Target, a metalloprotease from Microbacteriaceae (possibly a single domain of it): MIVVISRSGGFAGIRLTWQLRLDDRPDASDWLALIAELPWTEITARAPEPDRYVYTIRCADQTATLSEPQLEGPWRELVTRVQREVPPSPTRRQPGAAH

Starting antibody Fv, with heavy (HC) and light (LC) chains each numbered sequentially: VH: QVQLVQSGAEVKKPGSSVKVSCKASGGTLSHYAVHWVRQAPGQGLEWMGIIVPKYGSTYYNQRFKGRVTITADESTSTAYMELSSLRSEDTAVYYCARTPRDEEAEEDEIVWGQGTLVTVSS VL: DIVMTQTPLSLSVTPGQPASISCRSSQSLLLSPGFYLLHWYLQKPGQSPQLLIYEASFRFSGVPDRFSGSGSGTDFTLKISRVEAEDVGVYYCMQDLKYPFTFGQGTKLEIK

Predicted structure:
């Protein structure tokens, strides 16, 4: 399983992506337990104001899009732990940005 | 490759208004935010405000005290900044900048317009 | 508003020598542990600003290795290990943690 978190917004103008591969990790079961607790179907209504950041969180075939105020509870914990584990990279829409 | 093409330079009298346009050529404003930033001659950069065209939501720098209005038209991929009650201190180059708002944005980098010189003089 | 203060405001450097620019914010720019919403831009003469460093220490794509950023909390530094002629322009620090977004005053870099 690959956990992909993207963050868009702000003035830097960069979509940042954190990508964590769980396969073969000694702590994979801890991560899977955290992911199983995510409330994929219980996301609160968006605020009407322009939020600084929008997060997209993908785990296997599940995807959630959250504004920064909605990033709470187990969502905040997942994002924080992934961000500690891997550095961000700028995201491009097209594959083949190697070099 | 998207370009932000801004309207041409303007000369205005004090007390009047100016409206600067910013068109996303070769792209769209859907899934993006548009910022306005100005730079007076020989001075630094000053952030004026933001619009998210998809929602029509805006936030303005309070330094402008309600003199700035930012709008957008998604059908023409064009954003606008209007500054009213112009003063000589408002003489500046006005830039628009487009930033990705969500994951559906095709480009994930800031894109700047070329700038629009607005001169306020009597 | 978060006030961004740069020092020096002007810097004259012999080619090949290092340069250092300081930026201090009136409030912490901490977003989350290890992440600070402080960015560095270069505005070359006659051009719009271009991003150099994002989130205090990450080099933007295509920016030469001689540029580095560091700092935390309210104190940040941009370093150029060996200044080249193409580095001439005005350097700005900028925060996007809170509205209104604010820039430092700018530091003009010139070749001596």

All structures and binding changes described here were predicted computationally, not observed.

For this binder, LC L31E was predicted to help binding. In CDR-L1, Leu31 had only grazed target Arg7 and Glu68, whereas glutamate formed a salt bridge with Arg7 and a hydrogen bond to target Tyr55. An acid probably suited this polar patch better than a hydrocarbon side chain. This design became the baseline.

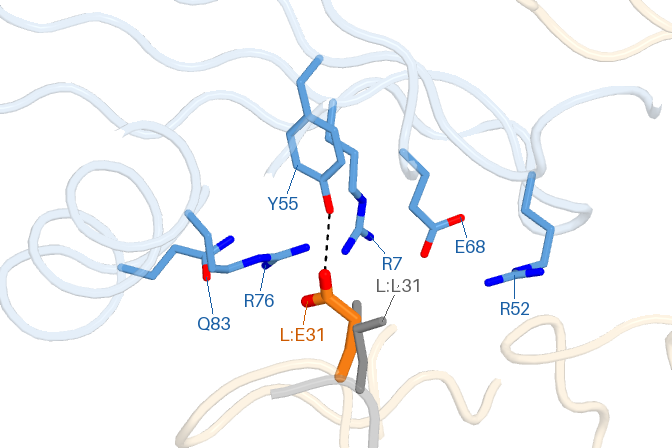
LC L31E near target Arg7, Tyr55 and Glu68, with the old side chain gray, the new one orange and target residues blue. In every panel, a dashed line is a polar contact in that particular model; a bond that most other predictions lack is treated as absent in the text.

Due to HC H35Y, the modelled interaction was undermined. Both side chains at this CDR-H1 position lay against target Phe11, and tyrosine added a hydrogen bond to the target Gly10 backbone. However, HC Ala97 and Thr99 lost contact with Phe11, suggesting that the larger ring disturbed the surrounding pocket. The edit was discarded.

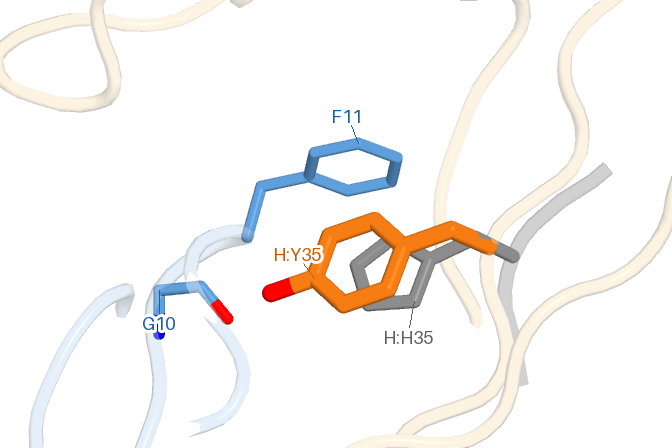
HC H35Y with target Gly10 and Phe11.

Applied together, HC Y55F and R101Y with LC G34Y and L37S were predicted to be beneficial. In CDR-H3, Tyr101 gave up arginine's salt bridge with target Asp51 but hydrogen-bonded to target Arg46 and Asp51 and rested on Val54. HC Phe55 kept the contact with Arg46, LC Tyr34 found no stable partner, and LC Ser37 lost leucine's packing against target Tyr53. No single edit could be credited, and all four entered the baseline.

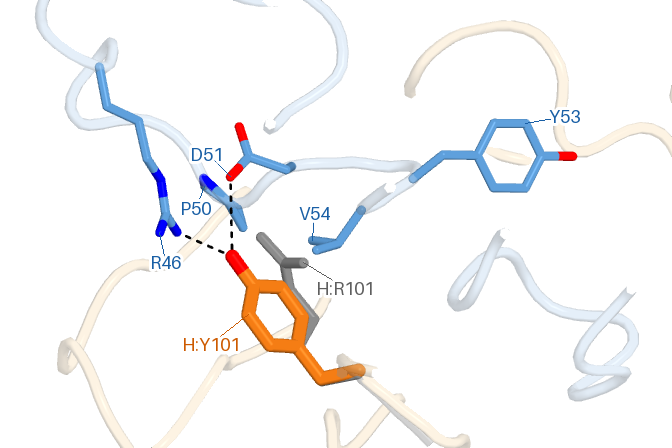
HC R101Y with target Arg46, Asp51 and Val54.

For the new baseline, HC H35V and E109S with LC E31Q and H39F hindered predicted binding. HC Val35 and LC Phe39 still contacted target Phe11 and Ala12, respectively. LC Gln31 reduced the salt bridge with target Arg7 to a hydrogen bond, while HC Ser109 lost a salt bridge with target Arg92 and a backbone hydrogen bond with Gly13. Removing two charge pairs may have contributed. The design was set aside.

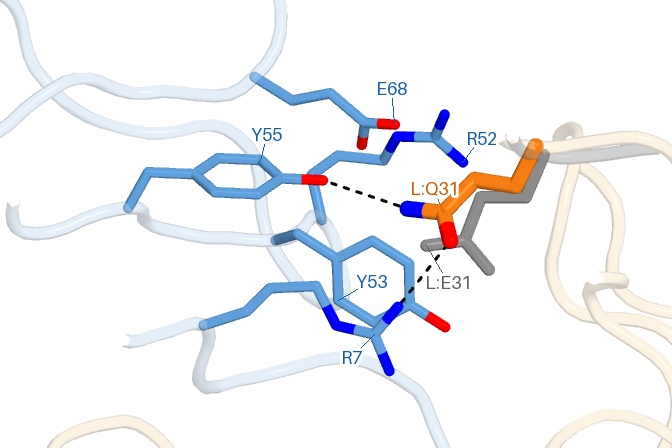
LC E31Q with target Arg7 and Tyr53.

Due to LC S32N, F60M and D96A, the computed interaction was severely undermined. In CDR-L3, Asp96 had packed against target Phe11 and hydrogen-bonded to its backbone, and alanine did neither. In CDR-L2, Met60 lost phenylalanine's contact with target Ile14, while LC position 32 stayed peripheral. Either loss could have loosened the hold on this target loop. None of the edits was kept.

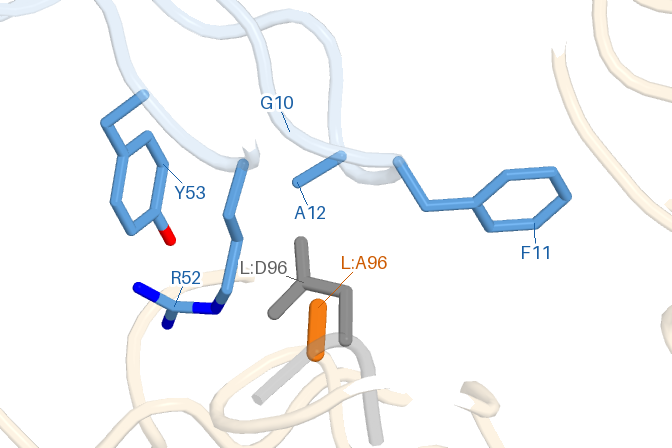
LC D96A with target Phe11, Ala12 and Arg52.

Applied to the baseline, HC E106D was predicted to be neutral for binding. This CDR-H3 glutamate had only brushed target Arg93, and aspartate made no lasting contact, so there was apparently little to lose. Glu106 was retained.

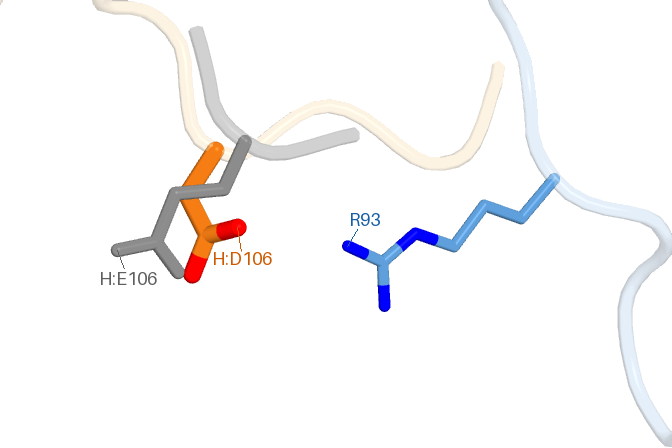
HC E106D with target Arg93.

For this binder, LC L97H was binding-neutral in the prediction. This CDR-L3 residue bonded to target Arg52 through its backbone in both designs, which probably explained the tolerance. The salt bridge between LC Glu31 and target Arg7 disappeared without an evident net cost. The baseline was unchanged.

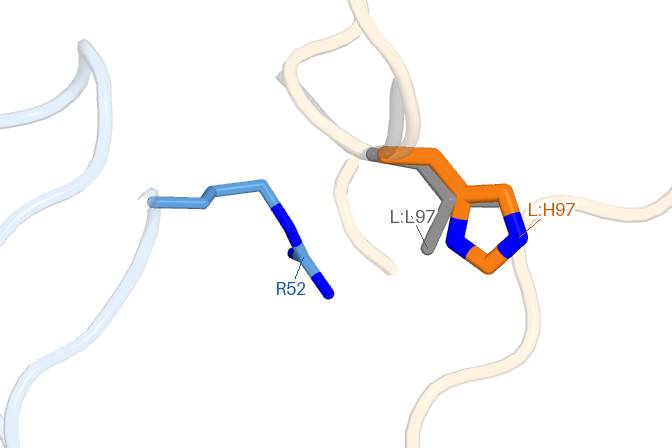
LC L97H with target Arg52.

Due to HC F55S, D102Y and E109D with LC E31L, the modelled interaction was weakened. In CDR-H2, Ser55 no longer reached target Arg46. HC Tyr102 lost a backbone hydrogen bond to target Arg15, and HC Asp109 kept the salt bridge with target Arg92 but not the bond to Gly13. Restoring LC Leu31 removed the salt bridge with target Arg7, a plausible part of the cost. The design was dropped.

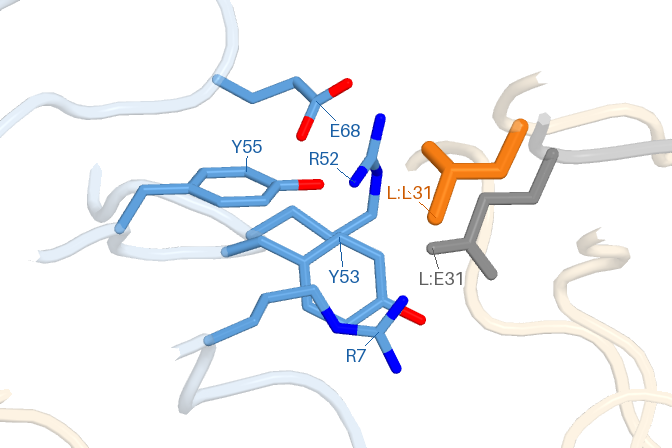
LC E31L with target Arg7, Tyr53 and Glu68.

Applied as a set, HC D102Y and E109D with LC E31L and F101Y were predicted to be detrimental. In CDR-L3, Tyr101 lay against target Phe11 and Arg52 as phenylalanine had. The other three positions again lost their bonds to target Arg15, Gly13 and Arg7. Because HC Phe55 was intact here, the shared edits seemed the likelier cause. The baseline stood.

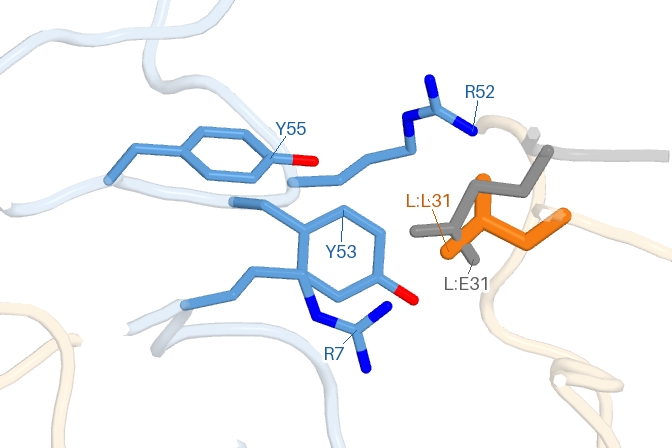
LC E31L with target Arg7, Tyr53 and Tyr55.

For this binder, HC E103M with LC Y54R and L97I greatly hindered predicted binding. In CDR-H3, methionine packed against target Ser6 and Arg15 but forfeited glutamate's salt bridge with Arg58 and hydrogen bond to Thr56. LC Arg54 and Ile97 preserved their contacts with target Ile14 and Arg52, although HC Glu109 parted from target Arg92. Removing an acid while adding a base probably suited this arginine-rich surface poorly. The edits were rejected.

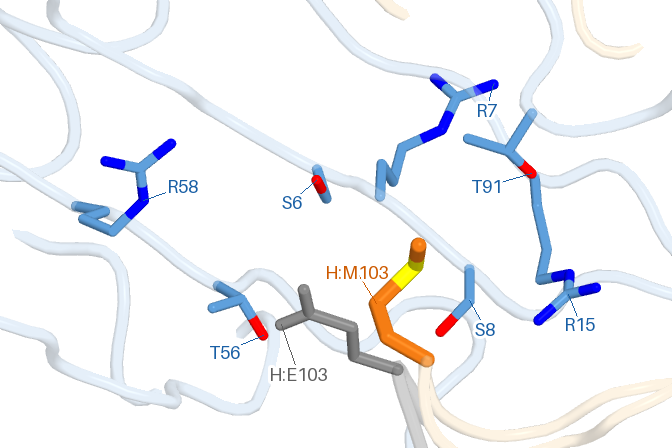
HC E103M with target Ser6, Arg15, Thr56 and Arg58.

Due to HC H35M, the computed interaction was undermined. Methionine still touched target Phe11, but LC Tyr41 lost its hydrogen bond to that residue's backbone, and CDR-H3 lost packing against target Gly13 and Arg15. Taken with the tyrosine design, this suggested that histidine's shape or polarity helped organize the pocket. His35 stayed.

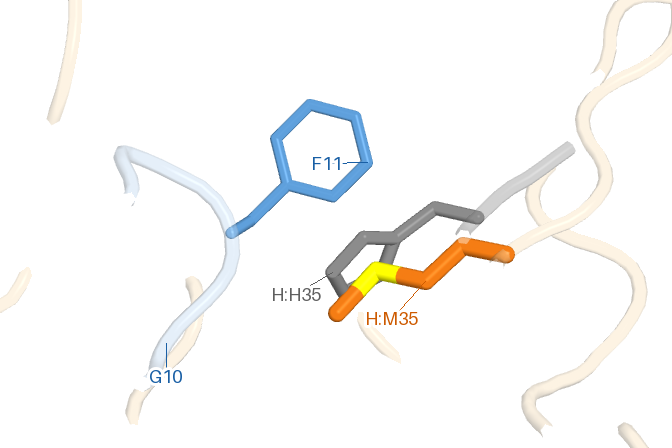
HC H35M with target Gly10 and Phe11.

Applied alone, LC Y54F was predicted to be detrimental to binding. This framework ring remained on target Ile14 and also reached Leu16, so its own contacts did not explain the result. An indirect effect was possible, as HC Asp108 and Glu109 lost contacts with target Arg92. Tyrosine was kept.

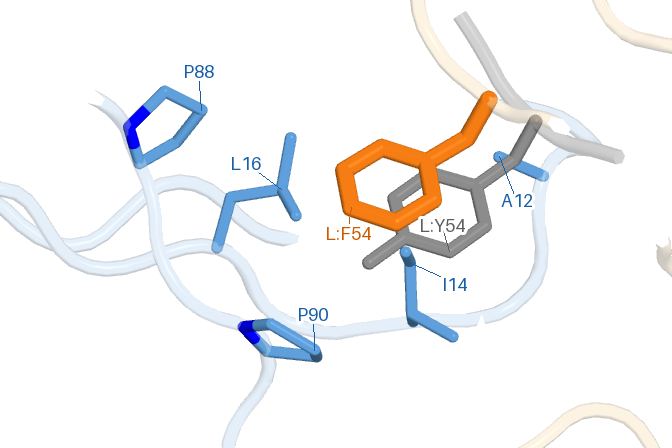
LC Y54F with target Ile14 and Leu16.

For this binder, HC D102L was predicted to hinder binding. Leucine gained packing against target Val54 but lost the backbone hydrogen bond to target Arg15. Neighbouring HC Tyr101 also exchanged its hydrogen bonds to target Arg46 and Asp51 for one to the Asp51 backbone. Aspartate may have supported the local conformation of CDR-H3, and it was retained.

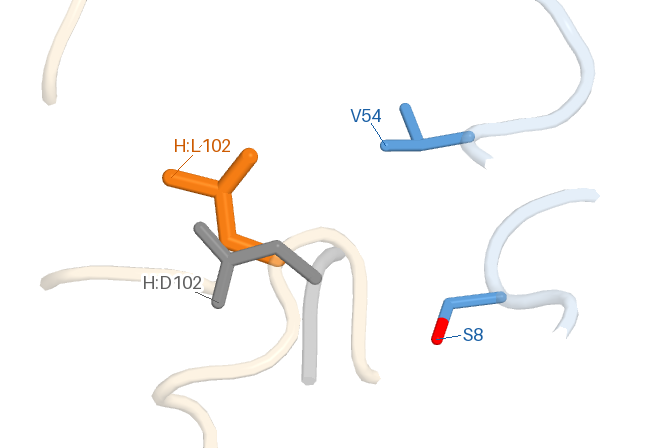
HC D102L with target Ser8 and Val54.

Due to HC I110V with LC F35M and S61A, the modelled interaction was reinforced. In CDR-H3, Val110 only skimmed target Phe11, against which isoleucine had packed. In CDR-L1, Met35 kept the contact with target Pro88, and CDR-L2 position 61 remained marginal. CDR-H3 also lost contacts with target Gly9, Gly13 and Arg15, so the contacts did not account for the gain. All three edits joined the baseline.

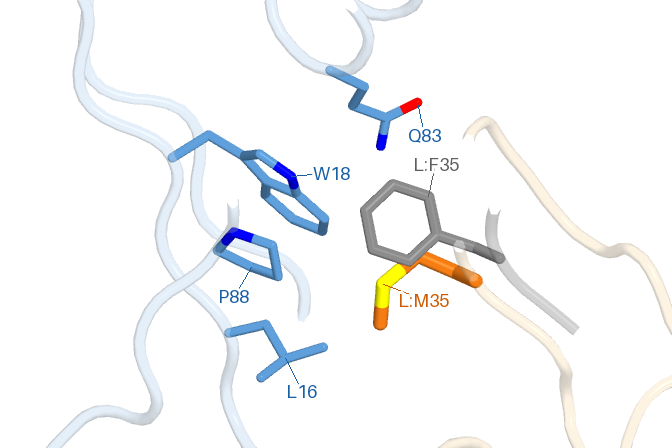
LC F35M with target Trp18, Gln83 and Pro88.

Applied to this baseline, HC Y59E and A105E with LC D96M were predicted to be detrimental. In CDR-H3, Glu105 replaced a backbone hydrogen bond to target Arg15 with a salt bridge. However, Glu59 in CDR-H2 lost tyrosine's packing against target Pro50, and LC Met96 touched target Phe11 without bonding to its backbone. These losses may have outweighed the new charge pairing. The design was not adopted.

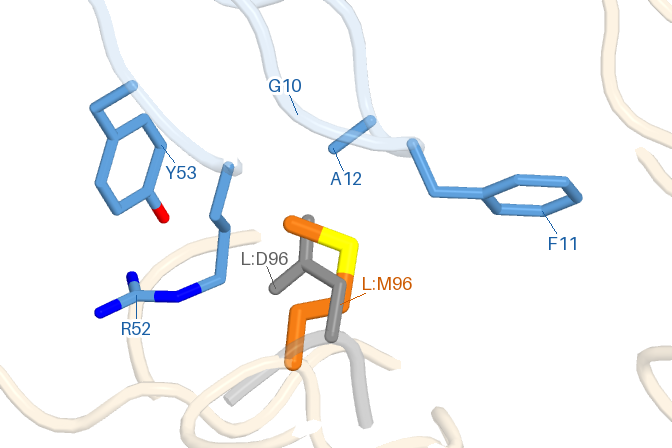
LC D96M with target Gly10, Phe11 and Arg52.

For this binder, HC E106R and V110I with LC Y34A hindered predicted binding. HC Ile110 regained its packing against target Phe11, HC Arg106 stayed at the margin, and LC Ala34 lost tyrosine's glancing contacts with target Gln83 and Arg84. These changes offered no clear explanation, and the edits were discarded.

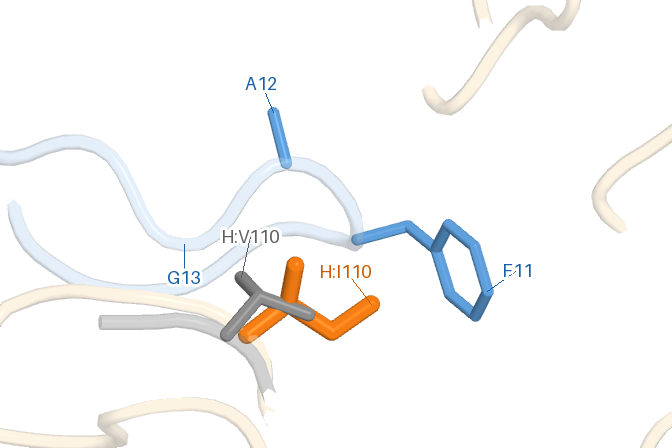
HC V110I with target Phe11, Ala12 and Gly13.

The best design overall carried HC Y55F, R101Y and I110V with LC L31E, G34Y, F35M, L37S and S61A. It was predicted to bind far better than the starting antibody, with moderate confidence in the modelled interface.

Final sequence: VH: QVQLVQSGAEVKKPGSSVKVSCKASGGTLSHYAVHWVRQAPGQGLEWMGIIVPKFGSTYYNQRFKGRVTITADESTSTAYMELSSLRSEDTAVYYCARTPYDEEAEEDEVVWGQGTLVTVSS VL: DIVMTQTPLSLSVTPGQPASISCRSSQSLLESPYMYSLHWYLQKPGQSPQLLIYEASFRFAGVPDRFSGSGSGTDFTLKISRVEAEDVGVYYCMQDLKYPFTFGQGTKLEIK

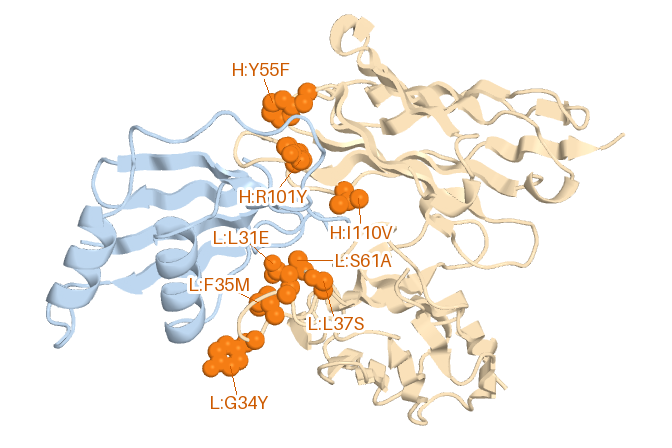
The final complex, with the target pale blue, the binder pale orange and side chains differing from the start shown as orange spheres.

Overall, the predictions favored a binder that enclosed target Phe11 in a largely hydrophobic pocket, formed by HC His35, Val37, Trp47 and Trp112 and LC Tyr41, Met94, Phe101 and Phe103, with LC Asp96 bonding to the Phe11 backbone. LC Leu51, Tyr54 and Phe60 covered target Ile14, and the rings of HC Phe55, Tyr59 and Tyr101 met target Arg46, Pro50 and Val54, respectively. Around this core, the favored designs paired acids with target arginines: LC Glu31 and Glu55 with Arg7, HC Glu103 with Arg58, and HC Asp108 with Arg92. Of these acids, only LC Glu31 was supported by an isolated edit.

The predictions tolerated aspartate at HC 106 and histidine at LC 97, but disfavored tyrosine or methionine at HC 35, leucine at HC 102 and phenylalanine at LC 54. Less directly, combined edits argued against nonpolar replacements for HC Glu103 or LC Asp96. Preserving the pocket and its polar partners appeared to matter more than simply adding contacts.